Engineer: The target is a DUF1428 domain-containing protein: MAYVDGFVMVVPKKNVAAYKKIARAASKIWREFGAVDYVECVGDDLNTKFGRPFPKLAKTGPKDTVVFSWIVYASKGARDRINKKVMKDPRIEKMMKNGMPFDPKKMSMGGFKVLVQG

The starting design is a 64-residue minibinder: MSEVERLLERARRVAREGPAKHFSSVTEFFAFYMYLFLEIYAAGGSDADPAELRRLRDEILAQV

The predicted pose of the binder on its target:
Amino acid sequence: MAYVDGFVMVVPKKNVAAYKKIARAASKIWREFGAVDYVECVGDDLNTKFGRPFPKLAKTGPKDTVVFSWIVYASKGARDRINKKVMKDPRIEKMMKNGMPFDPKKMSMGGFKVLVQG
Amino acid sequence: MSEVERLLERARRVAREGPAKHFSSVTEFFAFYMYLFLEIYAAGGSDADPAELRRLRDEILAQV
Repeated sequence: MAYVDGFVMVVPKKNVAAYKKIARAASKIWREFGAVDYVECVGDDLNTKFGRPFPKLAKTGPKDTVVFSWIVYASKGARDRINKKVMKDPRIEKMMKNGMPFDPKKMSMGGFKVLVQG
Repeated sequence: MSEVERLLERARRVAREGPAKHFSSVTEFFAFYMYLFLEIYAAGGSDADPAELRRLRDEILAQV
């Protein structure tokens, strides 16, 4: 059963280009180790008047944007095997050491079982 | 004790006690490891030597 790691990020608007460079490098690493898909999305149409909009959920300030992203794996087992390899890859440490263009305290992440695949 | 120091001491305990007592999966440990690494870096450089964290990571992963 396919499995997904999901992420909600708060990224200052001025830092989106720097974030994109990091995300592109990260996507190559996860795909090399066998992730089925890797997607990073920047918020565009988030000002809903109904329900709970993403900026409210993420607690963004006026200069922030929301990034919504996910990594798809063939199974939960594959997810854990791939992440073990990613965690040990020197390229990951190099990216973190060069600095992140967002506050990690505002990041949400978690694992999801695929309930429905259309 | 600072938040970074508390998290690092927790990582030392994980290495001593074994990751199965602290995490349900290697990916849960990875989330913790990334968070601690980023917090060390965000704390302003003087605490941004990840050598101990790297050693703990490798020790912990050898137990999984």

How does it sit?

Analyst: All structures and binding effects here are computed predictions, not laboratory measurements. The binder's second helix lays Phe30 against the target's Trp30, Asn83, Val86 and Met87, and Phe37 against target Glu93 and Met96. Its third helix adds a salt bridge from Arg54 to target Glu93.

Engineer: The first mutant has glutamate in place of Asp47, which lacks steady target contact, and methionine in place of Val64, whose backbone hydrogen-bonds to target Lys84. Verdict?

Analyst: Strongly beneficial, as predicted, so it becomes the running best. Glu47 finds no steady partner and Met64 only grazes Lys84, while binder Thr27 shifts its hydrogen bonding to target Asp5. These contacts don't readily explain the gain.

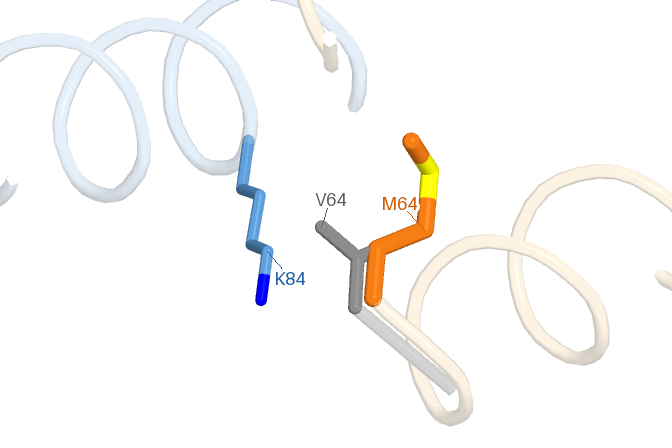
Methionine in place of Val64 near target Lys84, with the old binder overlaid on the new pose, old side chain gray, new orange and target blue. Here and below, any dashes link polar atoms that lie close in one sampled model; some don't hold up in repeat predictions, and the text doesn't count them.

Engineer: Next come tyrosine in place of Met34, which touches target Met96, Met100, Phe102 and Pro104, and histidine in place of Phe37, which touches target Glu93, Met96 and Lys97. Should I worry?

Analyst: Yes, binding is predicted to worsen sharply. Tyr34 trades Phe102 and Pro104 for target Met107 and Met109, and His37 keeps only Met96. Polar groups may suit this methionine-rich patch poorly, though neither mutation is isolated.

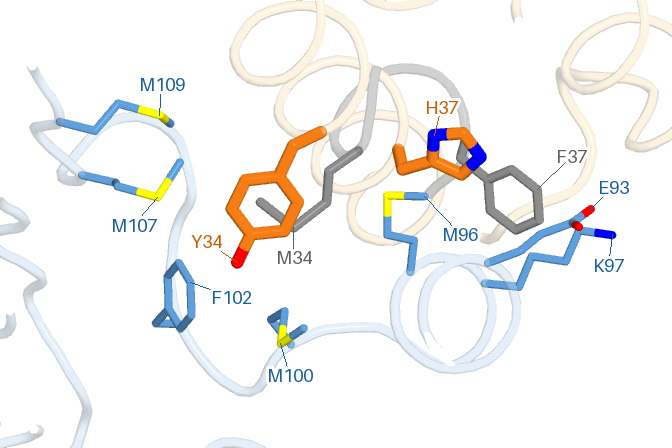
Tyrosine in place of Met34 and histidine in place of Phe37, around target Glu93, Met96 and Met100.

Engineer: Judge lysine in place of that same Phe37, with histidine in place of Arg57, which meets target Met87 and Lys88. Does binding drop?

Analyst: Yes, predicted binding drops steeply. Lys37 forms a salt bridge with target Glu93, binder Arg54 loses its own, and His57 retains only Met87. Exchanging salt bridges probably cannot repay the lost packing.

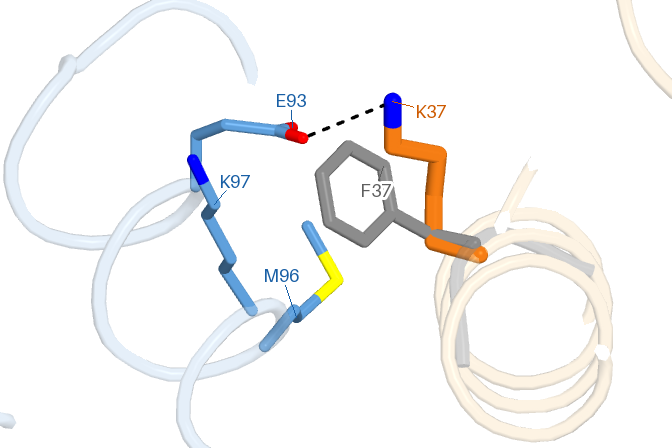
Lysine in place of Phe37, with target Glu93, Met96 and Lys97.

Engineer: Classify serine in place of Leu38, a second-helix residue lying against target Met96, Gly99, Met100 and Pro104.

Analyst: Predicted binding is increased, making this the running best. Ser38 touches only Met96, but binder Ala31 gains target Met109, and binder Tyr33 hydrogen-bonds to target Glu93. A smaller side chain may let the helix settle better.

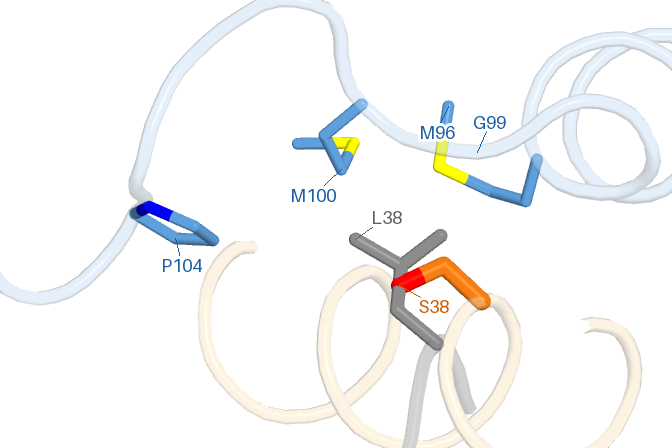
Serine in place of Leu38, with target Met96, Gly99, Met100 and Pro104.

Engineer: Verdict on glutamine in place of Met64, whose backbone now hydrogen-bonds to target Lys84?

Analyst: Neutral in the prediction, so methionine stays. Gln64 merely brushes Lys84, suggesting this terminal side chain matters little.

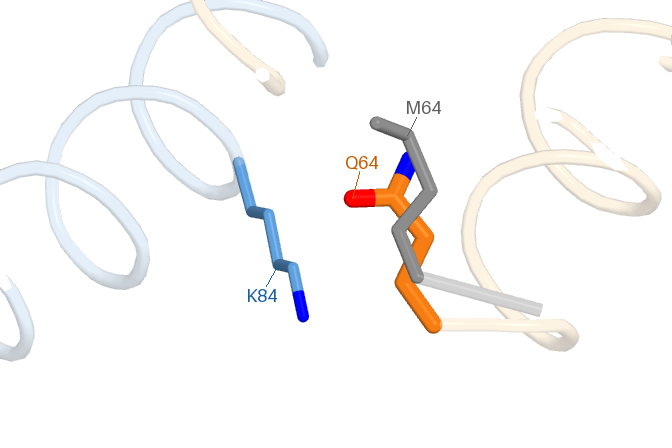
Glutamine in place of Met64, beside target Lys84.

Engineer: Take leucine in place of Phe30, now nestled among target Trp30, Asn83, Val86, Met87 and Ile92, plus glycine in place of Ala31, which touches target Met109. Might that wreck binding?

Analyst: No, modelled binding seems unaffected, and the running best stands. Leu30 keeps all those partners but Ile92, while Gly31 has no lasting contact. Leucine apparently fills enough of this hydrophobic pocket.

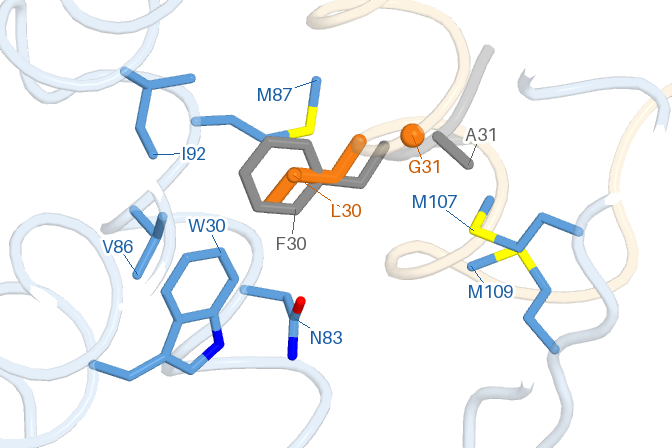
Leucine in place of Phe30 and glycine in place of Ala31, with target Trp30, Met87 and Met109.

Engineer: Judge histidine in place of Phe30 in that pocket, with proline in place of Asp58, which grazes target Lys88. Does binding fall?

Analyst: Yes, a large fall is predicted. His30 loses target Asn83 and Ile92, and Pro58 has no steady partner. Burying a polar ring and putting proline into the third helix could both hurt.

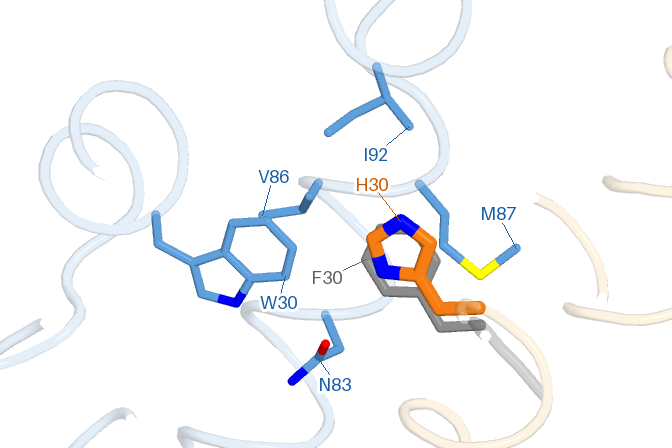
Histidine in place of Phe30, among target Trp30, Asn83, Val86, Met87 and Ile92.

Engineer: Classify proline in place of Asp58 alone, beside target Lys88.

Analyst: Predicted binding is decreased, though less severely. Pro58 again lacks contact, and binder Tyr33 loses its hydrogen bond to target Glu93. Proline probably strains the helix, and the milder loss suggests histidine adds its own harm.

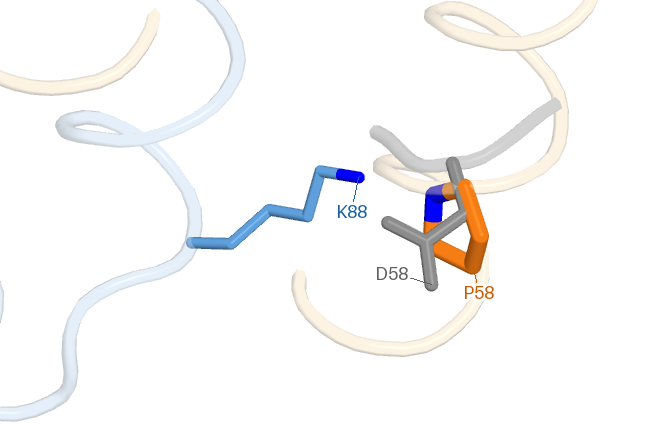
Proline in place of Asp58, near target Lys88.

Engineer: Verdict on glutamate in place of Val26, which rests on target Asp80 and Asn83, with leucine in place of the pocket's Phe30?

Analyst: Severely detrimental, by prediction. Glu26 forms a salt bridge with target Lys84 but sits near negatively charged Asp80, and Leu30 loses target Asn83 and Ile92. Since leucine is tolerated alongside Gly31, charge repulsion is the likelier cause.

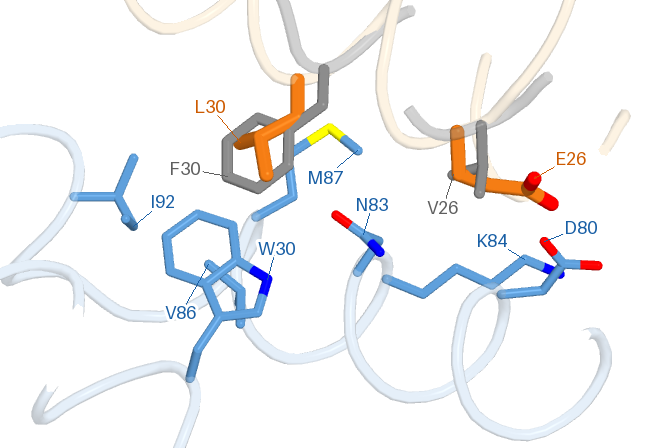
Glutamate in place of Val26 and leucine in place of Phe30, with target Trp30, Asp80 and Lys84.

Engineer: At those same sites, should I worry about asparagine in place of Val26 and tyrosine in place of Phe30?

Analyst: Yes, much weaker binding is expected. Both hydrogen-bond to target Asp80, but Tyr30 leaves target Trp30, Val86 and Ile92, and binder Thr27 loses target Asp5. The new bonds seem poor compensation for hydrophobic burial.

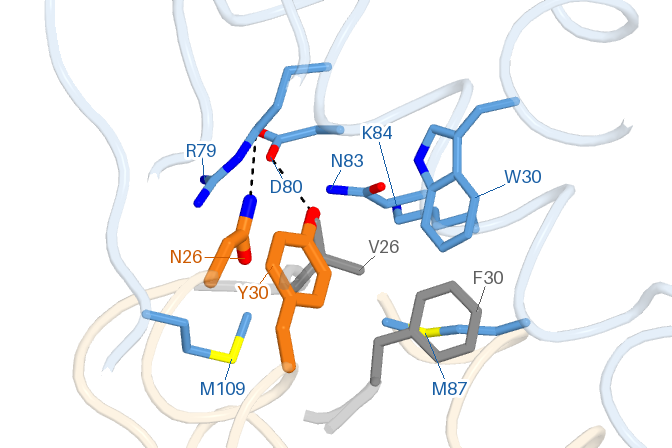
Asparagine in place of Val26 and tyrosine in place of Phe30, with target Asp80, Asn83 and Met87.

Engineer: Judge glutamate in place of Thr27, which hydrogen-bonds to target Asp5 and Arg79, with tryptophan in place of the pocket's Phe30. Does binding drop?

Analyst: Yes, computed binding drops heavily. Glu27 pairs with Arg79 but brings negative charge beside Asp5, while the tryptophan keeps most pocket contacts. Repulsion, extra bulk or both may be responsible.

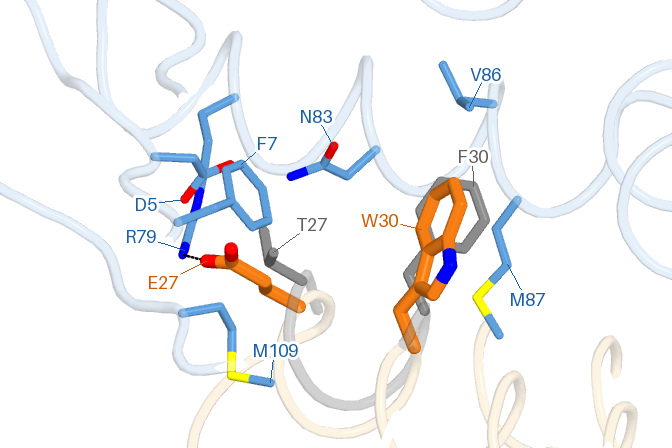
Glutamate in place of Thr27 and tryptophan in place of Phe30, with target Asp5, Arg79 and Met87.

Engineer: Classify leucine in place of Phe29, which touches target Met87, with phenylalanine in place of Met34, now against target Met96 and Met100.

Analyst: Predicted binding is greatly decreased. Leu29 keeps Met87, and Phe34 adds target Phe102, Pro104 and Met107, yet binder Thr27 loses its packing against target Asp5 and Phe7. The rigid ring may nudge the helix out of place.

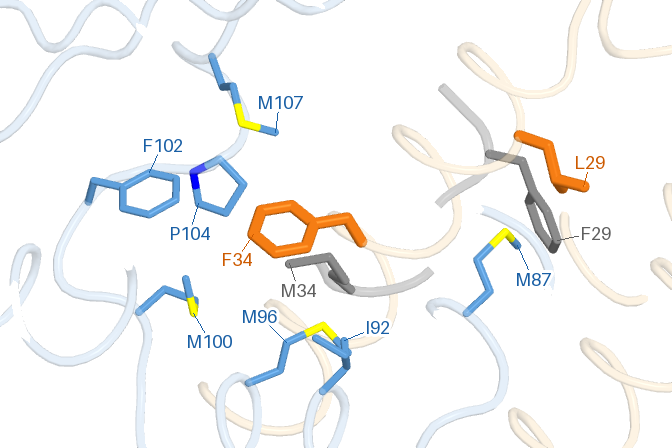
Leucine in place of Phe29 and phenylalanine in place of Met34, with target Met87, Met96 and Phe102.

Engineer: Verdict on glutamate in place of Arg57, which meets target Met87, Lys88 and Glu93, and proline in place of Leu61, also against Met87?

Analyst: Highly detrimental in the prediction. No reliable pose emerges, so new contacts are unknown. Plausibly, glutamate turns a salt bridge with Glu93 into repulsion, and proline disrupts the third helix.

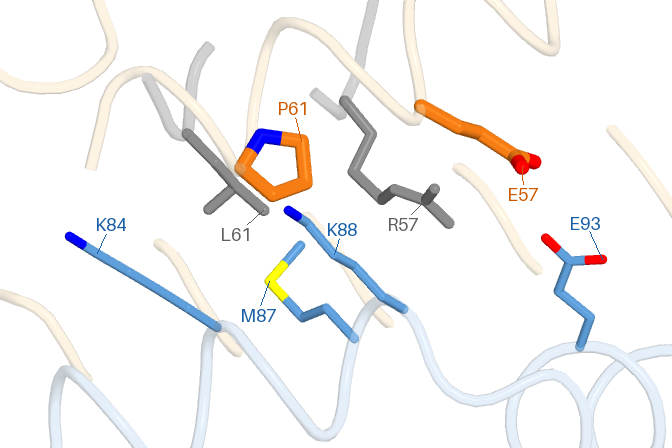
Glutamate in place of Arg57 and proline in place of Leu61, overlaid on the earlier pose near target Met87, Lys88 and Glu93.

Engineer: Consider phenylalanine in place of Tyr41, which leans on target Lys97, and leucine in place of Pro50, which has no steady contact. Should I worry?

Analyst: No, predicted binding improves, and this becomes the running best. Phe41 keeps Lys97, Leu50 grazes it, and binder Glu47 gains a salt bridge to it. Removing proline may steady the third helix, but neither mutation can be credited alone.

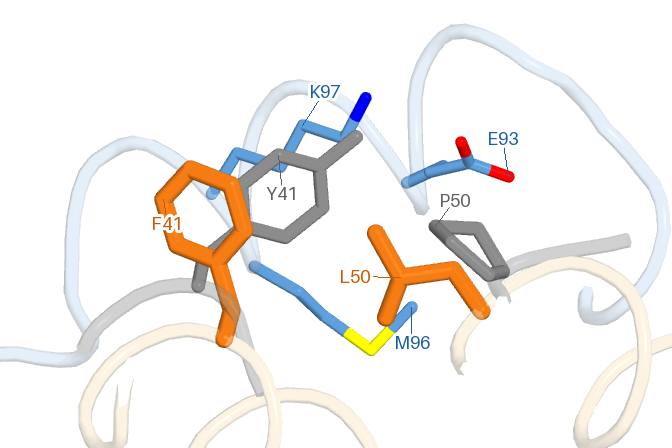
Phenylalanine in place of Tyr41 and leucine in place of Pro50, with target Glu93, Met96 and Lys97.

Engineer: Judge leucine in place of both Phe29, against target Met87, and Met64, just brushing target Lys84. Does binding drop?

Analyst: No, it is predicted to hold steady, and neither is carried forward. Leu29 keeps Met87 and Leu64 rests on Lys84. That tolerance points to Phe34 as the likelier problem in the earlier pairing.

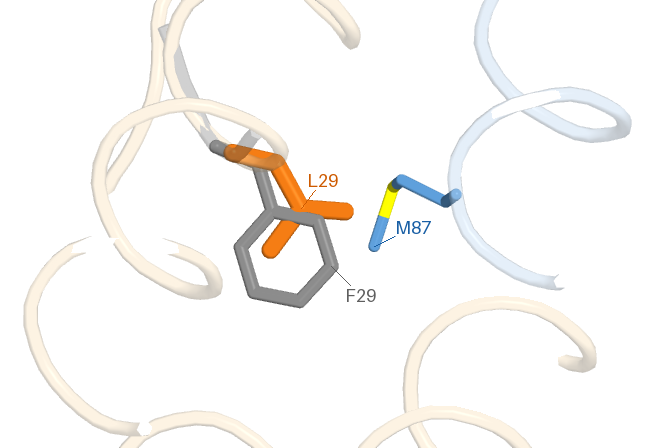
Leucine in place of Phe29, beside target Met87.

Engineer: Classify lysine in place of the pocket's Phe30, with asparagine in place of Phe37, which lies across target Glu93, Met96 and Lys97.

Analyst: Modelled binding is sharply decreased, and the pose shifts. Lys30 leaves target Trp30, Val86 and Ile92 and forms a salt bridge with target Asp5, while Asn37 keeps only Met96. Losing both hydrophobic anchors probably unseats the helix.

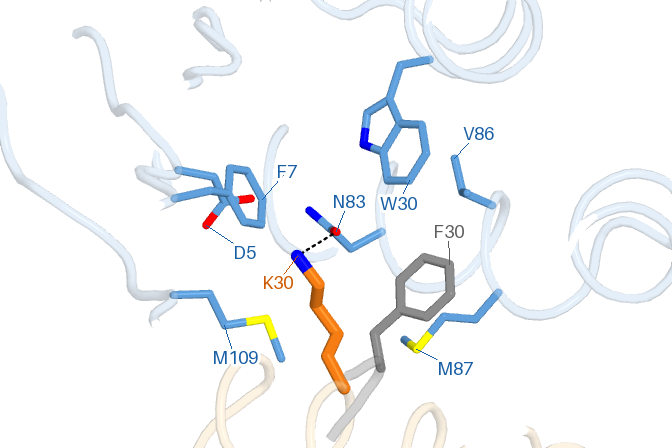
Lysine in place of Phe30, with target Asp5, Trp30, Asn83 and Met87.

Engineer: Verdict on isoleucine in place of Ala31, against target Met109, and serine in place of Tyr35, against target Pro104 and Lys105?

Analyst: Neutral, as modelled, so the running best stands. Ile31 adds target Met107, while Ser35 loses Lys105. Both sites may be permissive, or the effects may cancel.

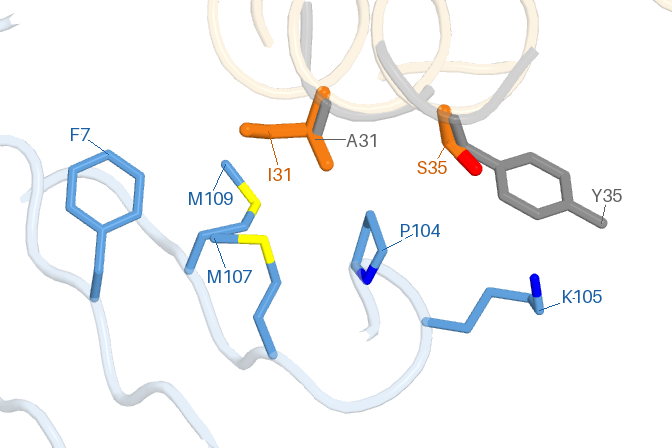
Isoleucine in place of Ala31 and serine in place of Tyr35, with target Pro104, Lys105, Met107 and Met109.

Engineer: Should I worry about isoleucine in place of Phe30, alone in its pocket?

Analyst: Yes, binding is predicted to worsen greatly. Ile30 keeps only target Asn83 and Met87. Unlike leucine, it branches near the backbone, which probably keeps it from reaching target Trp30 and Val86.

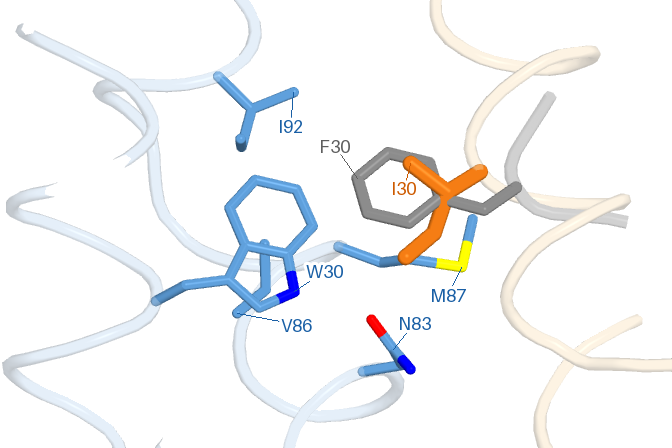
Isoleucine in place of Phe30, among target Trp30, Asn83, Val86, Met87 and Ile92.

Engineer: Which design ranks best overall?

Analyst: The one carrying Ser38, Phe41, Glu47, Leu50 and Met64, predicted to bind far better than the start: MSEVERLLERARRVAREGPAKHFSSVTEFFAFYMYLFSEIFAAGGSEADLAELRRLRDEILAQM

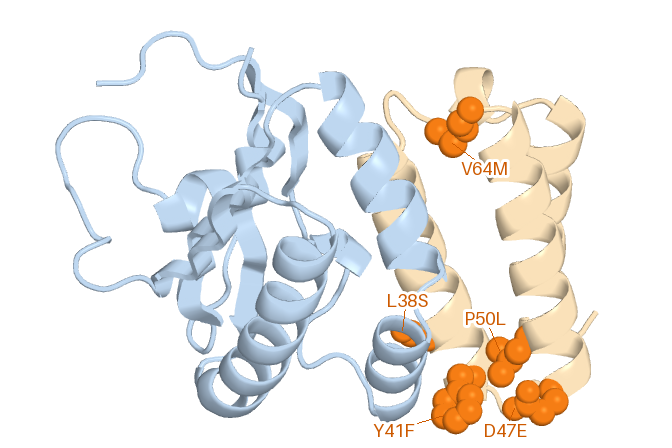
The final complex, with the target pale blue, the binder pale orange and side chains differing from the start as orange spheres.

Engineer: What does this target want from a binder?

Analyst: The predictions favor a hydrophobic second helix, with Phe30 in the pocket beside target Trp30, and flexible Met34 and aromatic Phe37 against target Met96. Shape matters at binder position 30, where only leucine appears in a mutant that keeps pace. They also favor uncharged Val26 and Thr27 on the binder, a small residue at 38, and salt bridges from binder Glu47 and Arg54 to target Lys97 and Glu93, respectively.

They disfavor proline in the third helix and isoleucine at binder position 30. Less certainly, since those mutations come paired, they disfavor polar replacements for Phe30 and Phe37, rings at 34, and acidic side chains facing target Asp5 or Asp80.